How does a binder grip a surface made largely of glycine-rich loops, where there is much polar backbone and only scattered hydrophobic side chains? That is the problem at this site on the bacterial organic hydroperoxide resistance protein OsmC, and the binder is a three-helix miniprotein of 75 residues. All structures and binding outcomes here are computed predictions, and none is an experimental measurement.

Target sequence: MKALYTTTAQTHGGRNGHVETTDGLLKLDLAMPKELGGQGGATNPEQLFAAGYAACFESAIRHIARLQKIPLKDVSITSEVSLYPTPEQGFKLGVKLQAHIKGLEQAQADSLVAKAHEVCPYSNAVRGNIDVQLQVDVAS

Starting binder: GPHFRFAYLLKNVSTREEFREAMRMLEEDYEQQLRNVEEYAREEGLSPEQVEAIKRLNKMNFRAQRQEARRAYLQ

Structure prediction before any mutation:
């Protein structure tokens, strides 16, 4: 199976370093956040995961809504990513996705978000590994 | 403001003097990060288990940076 798209990123200096894509479109300094003993003032792997997942999940919602001809008025995603220790002296992520949806009833919005979770590439990447908590808030 | 990231330092390690400076700065930064963890822990009431995990993450990062500096110097 051929990949539709491949991108490459390179790091130096660990969590107090730098990351960039080989095409130069993403160039970011990294810093340990103050909560982890660092100086803060730059991004970290957890923020990058949260941002990527939020964007991907919104795209998945809009894709499903289009395929099913659902009259979605608006959607935005809040992605909350947490870092936890493991018993094996490693670390793992937790994820909560909050979808802010306008123009749908709660039941329809819940169904839409659940289906988006089935097709989102980030959701597929973590399925069976961590539980992603989904929350759906509906407004007019 | 000025941003002191070790990425620049690690990319420019080519002499013995540069290597010694990189190692000193990495160690000082690591020690400061551990003190920051202790201070944050007292302020926020972190459990001993949380403190240990955060210190472990800091140690892992320090070791990775040290290894990168050694690799750059040996090139």
């Amino acid at each position: 199976m051929k990949a539709l798209y491949t991108t490459t990123a390179q790091t130096h200096g660990g969590r107090n370093g730098h990351v960039e894509t080989t095409d130069g479109l993403l160039k970011l300094d990294l810093a340990m956040p103050k909560e982890l003993g660092g100086q803060g003032g730059a991004t970290n792997p957890e923020q990058l995961f949260a941002a990527g997942y939020a964007a991907c999940f919104e795209s998945a919602i809009r894709h499903i809504a289009r395929l099913q001809k659902i009259p979605l008025k608006d959607v935005s995603i809040t992605s909350e990513v947490s870092l936890y220790p493991t018993p094996e002296q490693g670390f793992k992520l937790g994820v909560k996705l909050q979808a802010h949806i306008k123009g749908l009833e709660q039941a329809q919005a819940d169904s839409l978000v659940a289906k988006a979770h089935e097709v989102c590439p980030y959701s597929n990447a973590v399925r069976g590994n961590i539980d992603v908590q989904l929350q759906v808030d509906v407004a007019s | 403001g000025p941003h002191f990231r070790f990425a620049y330092l690690l990319k420019n390690v080519s002499t013995r003097e540069e290597f010694r400076e990189a190692m000193r700065m990495l160690e000082e930064d690591y020690e400061q990060q551990l003190r920051n963890v202790e201070e944050y822990a007292r302020e926020e009431g972190l459990s001993p288990e949380q403190v240990e995990a955060i210190k472990r993450l800091n140690k892992m990062n320090f070791r990775a940076q040290r290894q990168e500096a050694r690799r750059a110097y040996l090139q």

Each design edits the reference, meaning the best binder so far, and is compared with it. Edits carry forward only when a design becomes the reference.

## Design 1: positions 40 and 57

What do Tyr40His and Leu57Trp do, when the binder's Tyr40 rests on target Glu35 and its Leu57 sits among target Arg15, Met32, Leu36 and Phe91?

The modelled interaction gets far weaker, and the binder cannot be placed reliably. Tryptophan may be too bulky for the leucine's pocket, though neither edit is tested alone.

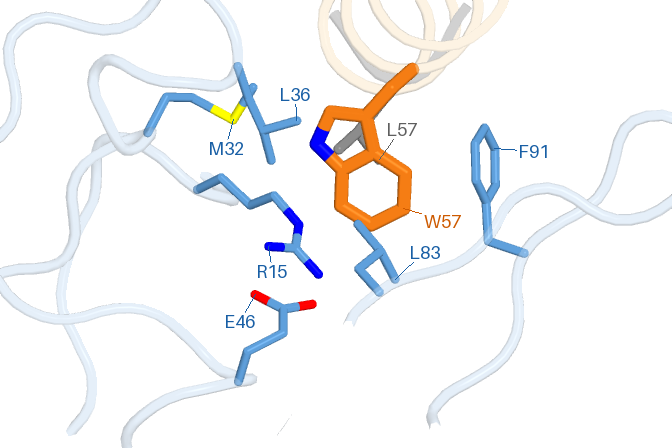
Leu57Trp, with the old side chain gray, the new one orange, and target residues including Arg15, Met32, Leu36 and Phe91 blue. In every panel, a dashed line is a polar contact in that particular model; the text follows the consensus of the predictions, so the two can differ.

## Design 2: positions 5 and 61

The binder's Arg5 touches target Asp29 and hydrogen-bonds to the target's Leu30 backbone, while its Asn61 bonds to the backbone of target Arg15. What follows from Arg5Thr and Asn61Asp?

Predicted binding is about the same. Thr5 only grazes the target, while Asp61 keeps the backbone bond and meets target Gly14, Arg15 and Met32. Either the arginine is dispensable or the edits offset each other.

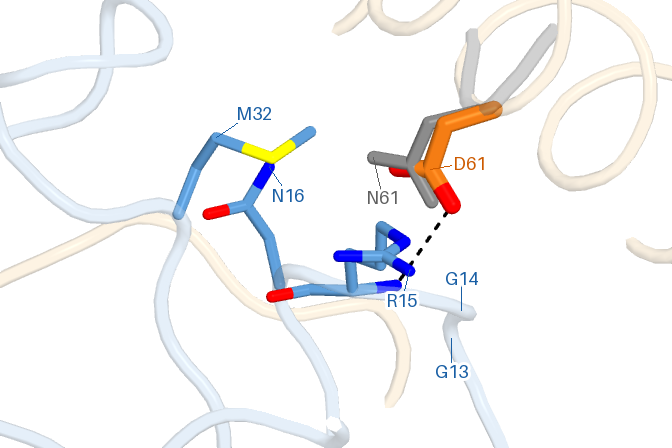
Asn61Asp beside target Gly14, Arg15 and Met32.

## Design 3: positions 7, 33 and 37

What about Ala7Leu, Gln33Glu and Val37Ile, where the alanine touches target Gly17, the glutamine touches target Gly37, and the valine brushes target Leu36 and Gly37?

This design is predicted to bind better and becomes the reference. Leu7 stays on target Gly17, Glu33 adds a hydrogen bond to target Asn16, and Ile37 settles against target Gly37. The carboxylate's new bond and a closer fit over bare glycine backbone may both contribute.

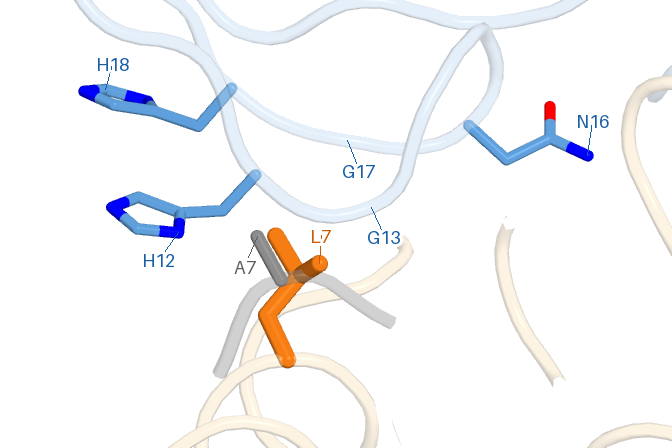
Ala7Leu near target His12, Gly17 and His18.

## Design 4: positions 3, 40 and 68

The binder's His3 hydrogen-bonds to target Asn16, its Tyr40 lies on target Glu35, and its Glu68 bonds to target His12 and the Gly13 backbone. How do His3Gln, Tyr40Asp and Glu68Tyr fare?

They are predicted to impair binding. Gln3 bonds to the target's Leu30 backbone instead, Asp40 skims target Lys34, and Tyr68 keeps target His12 but releases Gly13. That lost backbone bond is one plausible cost.

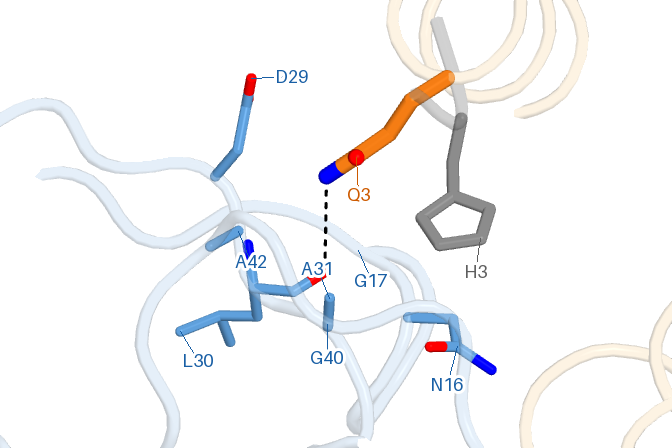
His3Gln among target Asn16, Asp29 and Leu30.

## Design 5: positions 40, 57 and 61

What happens when Tyr40Phe, Leu57Lys and Asn61Gln alter, respectively, the contact with target Glu35, the pocket beside target Phe91 and the bond to the target's Arg15 backbone?

Predicted binding is far worse, with no dependable placement of the binder. Burying lysine's charge among hydrophobic groups is a likely penalty, and the longer glutamine may also misalign the backbone bond.

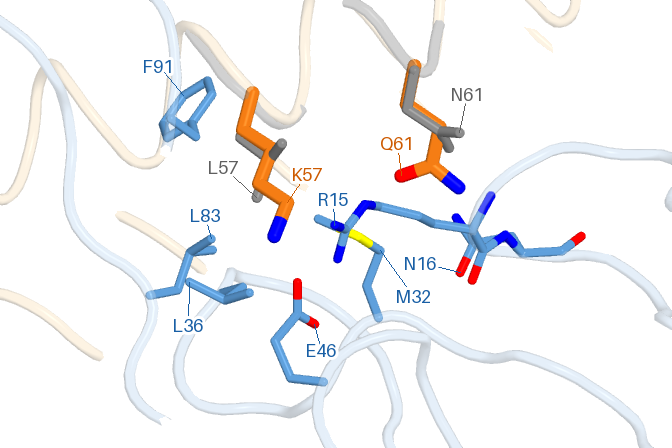
Leu57Lys and Asn61Gln, laid onto the earlier design's pose, near target Arg15, Met32 and Phe91.

## Design 6: positions 29 and 40

On helix 2, Asp29 has no lasting target contact and Tyr40 leans on target Glu35. What comes of Asp29Arg and Tyr40Arg?

The modelled interaction gets weaker. Yet Arg29 reaches target Asn16, and Arg40 hydrogen-bonds to the backbone of target Glu35. The contacts do not explain this result.

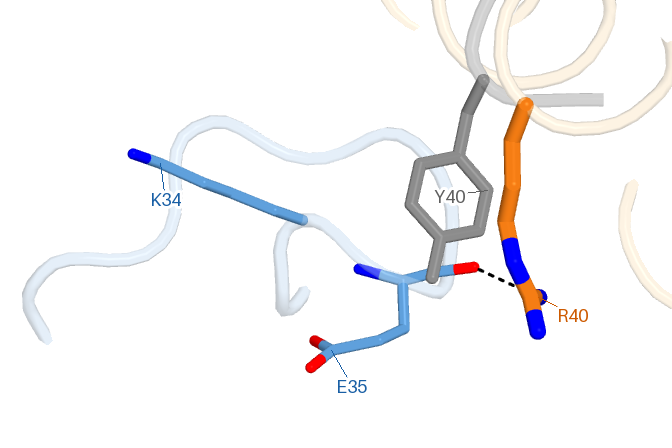
Tyr40Arg beside target Lys34 and Glu35.

## Design 7: positions 33 and 57

The binder's Glu33 bonds to target Asn16, and its Leu57 occupies the pocket. What if they trade side chains, through Glu33Leu and Leu57Glu?

The swap is predicted to impair binding severely, and no trustworthy complex emerges. Leucine's side chain cannot hydrogen-bond, and glutamate is costly to remove from water, so both may be mismatched to their surroundings.

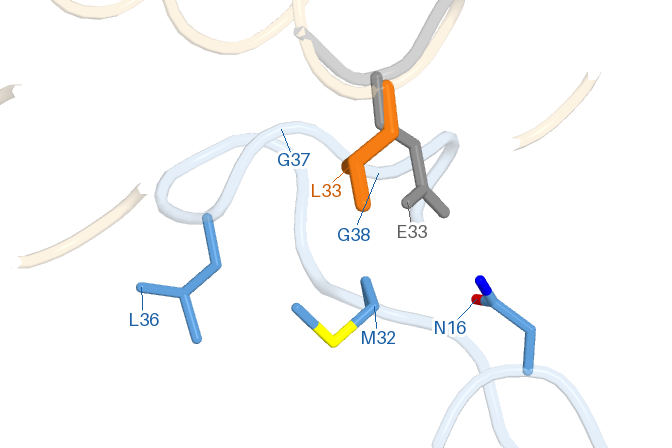
Glu33Leu, laid onto the earlier design's pose, near target Asn16 and Gly37.

## Design 8: positions 11 and 29

How do Lys11Leu and Asp29Glu compare, given that the lysine touches target His12 and the aspartate has no regular partner?

The modelled interaction holds level. Leu11 still lies against target His12, and Glu29 just reaches target Asn16. The histidine contact apparently needs no positive charge.

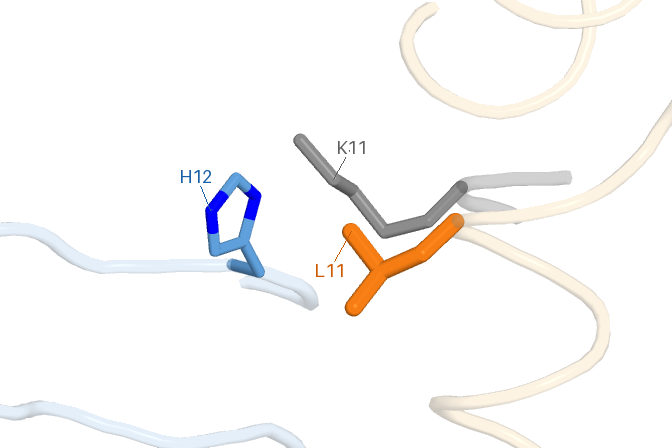
Lys11Leu beside target His12.

## Design 9: positions 40 and 64

The binder's Tyr40 contacts target Glu35, while its Ala64 makes no consistent contact. What is the effect of shrinking both with Tyr40Val and Ala64Gly?

The modelled interaction gets stronger, making this the reference. Val40 only skims target Lys34 and Glu35, and Gly64 has no partner, but the binder's Asn61 now meets target Met32. Less bulk may let helix 3 seat better, though neither edit can be credited alone.

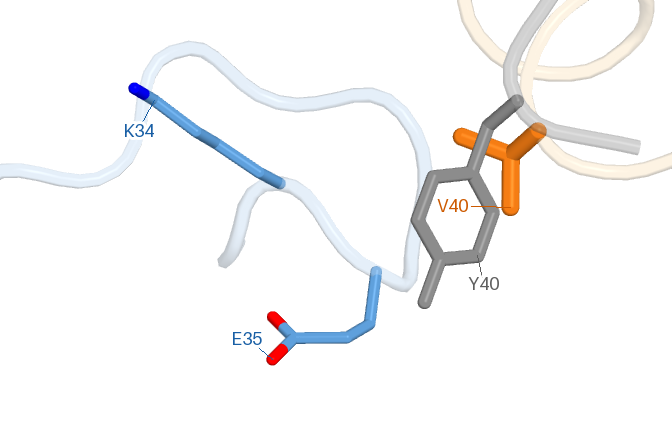
Tyr40Val beside target Lys34 and Glu35.

## Design 10: positions 3, 11 and 58

The binder's His3 touches target Asn16, its Lys11 touches target His12, and its Asn58 meets target Met32 while bonding to the target's Leu36 backbone. What do His3Asn, Lys11Arg and Asn58His bring?

Predicted binding is essentially unchanged. Each new residue keeps its predecessor's contacts, which suggests that these polar side chains can do similar jobs.

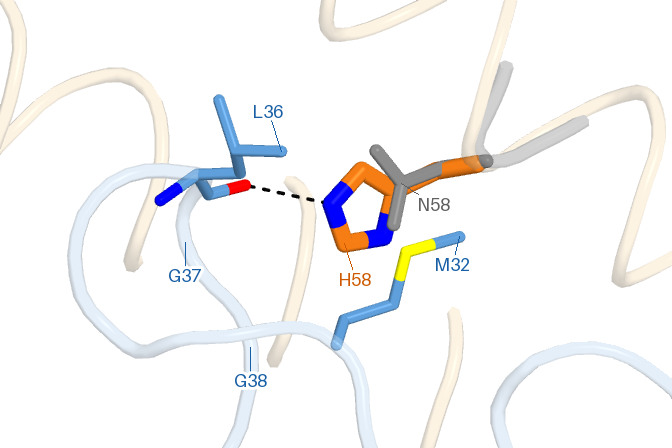
Asn58His near target Met32, Leu36 and Gly37.

## Design 11: positions 57 and 68

What about Leu57Val and Glu68Ala, with the leucine now against target Arg15 and Phe91, and the glutamate holding target His12 and the Gly13 backbone?

The design is predicted to bind worse. Val57 touches target Met32 and Phe91 but misses Arg15, and Ala68 disengages. The binder's Arg56 and Gln65 also lose bonds to target backbone, so the shorter side chains may loosen helix 3 along its length.

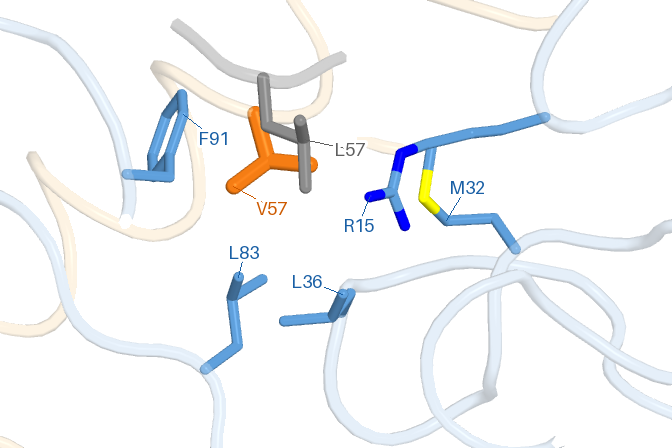
Leu57Val among target Arg15, Met32 and Phe91.

## Design 12: positions 7 and 68

The binder's Leu7 covers target Gly17, and its Glu68 engages target His12 and Gly13. Where do Leu7Glu and Glu68Leu lead?

They lead to a far weaker modelled interaction. Glu7 lies close to target Asp29, where the negative charges probably repel. Leu68 merely brushes target Gly13, and its side chain cannot replace the hydrogen bond.

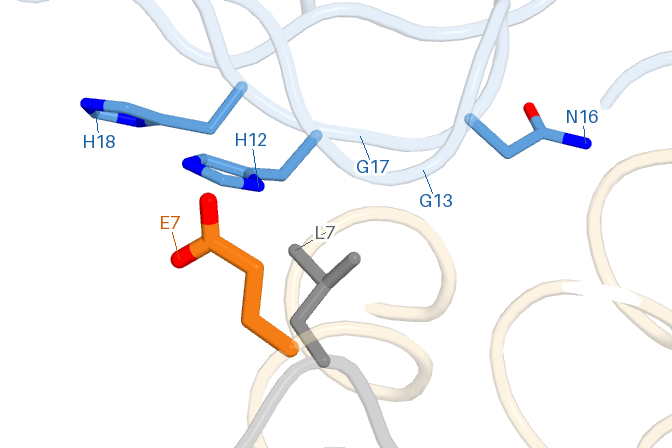
Leu7Glu near target His12, Gly17 and His18.

## Design 13: positions 11, 37 and 56

The binder's Lys11 touches target His12, its Ile37 grazes target Leu36 and Gly37, and its Arg56 bonds to the target's Gln89 backbone. How do Lys11Gln, Ile37Val and Arg56His fare?

There is little difference in predicted binding. Gln11 loses its contact, Val37 still grazes the loop, and His56 keeps the backbone bond while adding target Phe91. That bond seems not to require arginine.

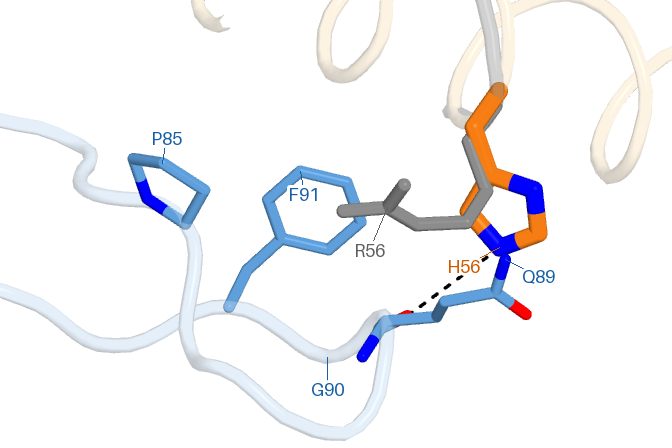
Arg56His beside target Pro85, Gln89 and Phe91.

## Design 14: positions 33 and 57

What happens when Glu33Asp shortens the partner of target Asn16, and Leu57Phe enlarges the residue against target Arg15 and Phe91?

The pair is predicted to impair binding. Asp33 loses the hydrogen bond, as does the binder's Gln65 with the backbone of target Asn16. Phe57 additionally reaches target Met32, Leu36 and Leu83, but wider hydrophobic contact apparently does not repay the polar losses.

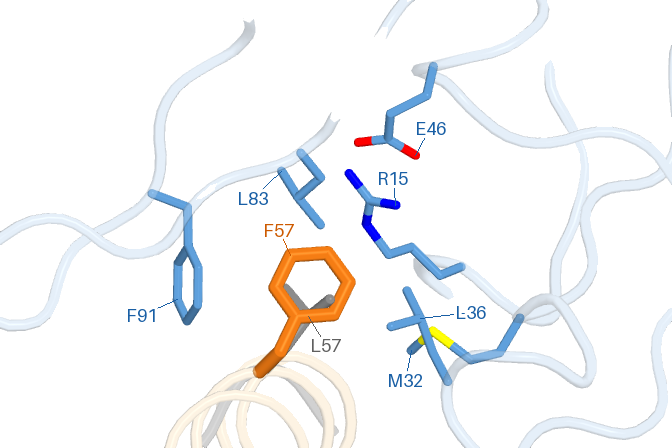
Leu57Phe among target Arg15, Met32, Leu36, Leu83 and Phe91.

## Design 15: positions 10 and 68

The binder's Leu10 brushes target Gly13, and its Glu68 bonds to that glycine's backbone and touches target His12. What results from Leu10Gly and Glu68His?

Binding is predicted to be worse. Neither new residue holds the target, and binder positions 3, 7 and 11 lose contacts too. Glycine may unsettle helix 1, compounding the loss of the glutamate's bond.

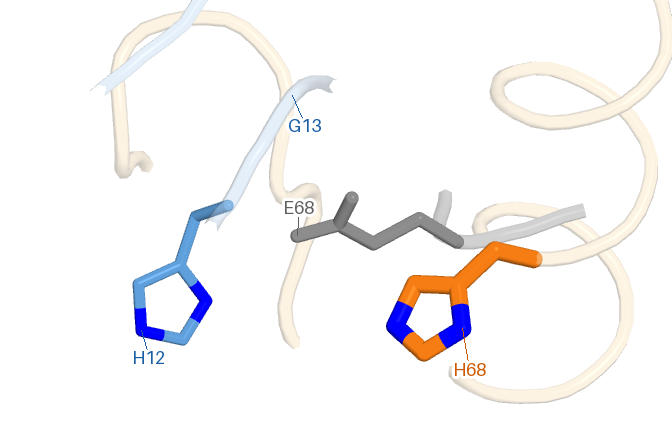
Glu68His near target His12 and Gly13.

## Design 16: positions 7, 33 and 58

How do Leu7His, Glu33Gln and Asn58Ile fare in place of residues that respectively cover target Gly17, bond to target Asn16 and bond to the target's Leu36 backbone?

The modelled interaction weakens. His7 adds contact with target His18, but Gln33 and Ile58 make neither hydrogen bond, and the binder's Arg56 loses its bond to target Gln89. These polar losses are the likely cause.

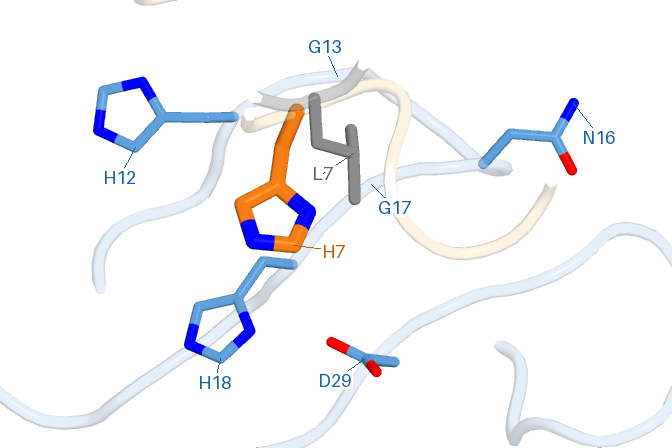
Leu7His near target Gly17, His18 and Asp29.

## Design 17: positions 11 and 60

What do Lys11Tyr and Met60Asp do, where the lysine rests on target His12 and the methionine skims target Phe91?

Predicted binding stays about level. Tyr11 touches target His12 only lightly, and Asp60 has no stable partner. Both positions look peripheral, although new contacts from the binder's Phe6 and Leu7 may compensate.

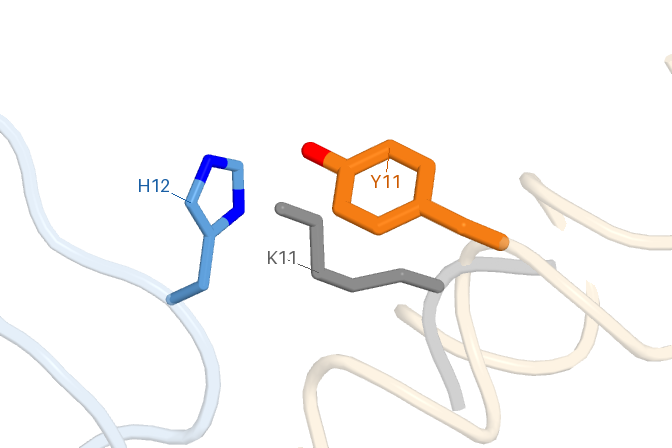
Lys11Tyr beside target His12, with the old binder laid onto the new pose.

## Design 18: positions 58 and 69

The binder's Asn58 meets target Met32 and bonds to the target's Leu36 backbone, while its Ala69 has no regular contact. What follows from Asn58His and Ala69Val?

They are predicted to improve binding, and the design becomes the reference. His58 preserves the asparagine's contacts, and Val69 gains none. On helix 1, Phe6 gains target His12 and Gly13 and Leu7 gains target His18, while other contacts lapse. Asn58His was also in the neutral design 10, so Val69 may help indirectly, but this is uncertain.

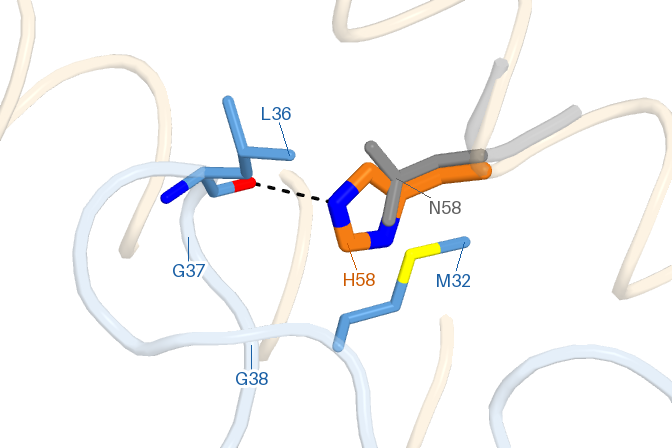
Asn58His beside target Met32, Leu36 and Gly37.

## Design 19: positions 37 and 68

What about Ile37Met and Glu68Ala, when the isoleucine grazes target Leu36 and Gly37, and the glutamate bonds to target His12 and the Gly13 backbone?

This design is predicted to bind worse. Met37 fits more closely against target Leu36 and Gly37, but Ala68 loses contact, and the binder's Asn61 releases target Gly13 and Met32. The missing glutamate probably outweighs the added packing.

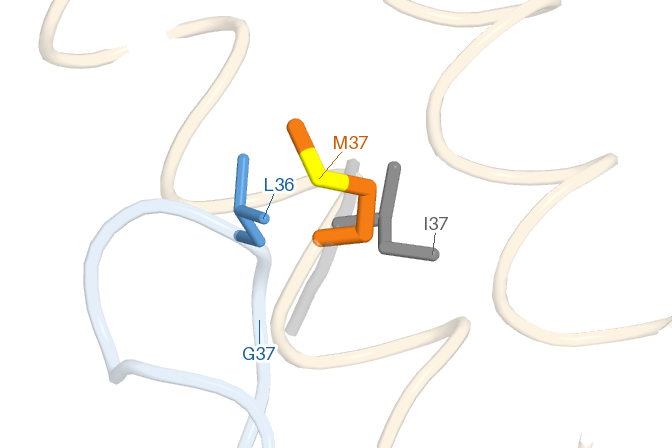
Ile37Met beside target Leu36 and Gly37.

## What does this target want from a binder?

The best overall is design 18, predicted to bind far better than the start. It carries Ala7Leu, Gln33Glu, Val37Ile, Tyr40Val, Asn58His, Ala64Gly and Ala69Val.

Final binder: GPHFRFLYLLKNVSTREEFREAMRMLEEDYEQELRNIEEVAREEGLSPEQVEAIKRLHKMNFRGQRQEVRRAYLQ

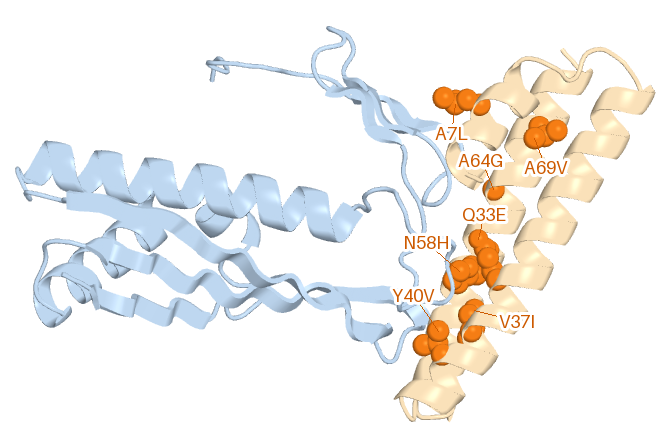
The final complex, with the target pale blue, the binder pale orange and side chains that differ from the start as orange spheres.

The predictions favor a hydrophobic anchor on helix 3, flanked by polar side chains that bond to target backbone. The anchor is Leu57, against target Arg15, Met32 and Phe91. Around it, they favor arginine or histidine at binder position 56 for target Gln89, histidine or asparagine at 58 for target Leu36, and asparagine or aspartate at 61 for target Arg15. Further along, Gln65 holds target Gly13 and Asn16, and Glu68 holds target His12 and Gly13.

On helix 2, the favored arrangement has Glu33 reaching target Asn16, Asn36 bonding to the backbone of target Gly37, and a compact valine at 40. On helix 1, hydrophobic Phe6, Leu7 and Leu10 gather around target His12, while position 11 tolerates varied side chains.

Because edits always come in groups, single-position lessons remain inferences. Still, the predictions argue against a charged, aromatic or smaller residue at binder position 57, any tested replacement of Glu68, an acid at 7 near target Asp29, and side chains that give up the hydrogen bonds at 33 and 58.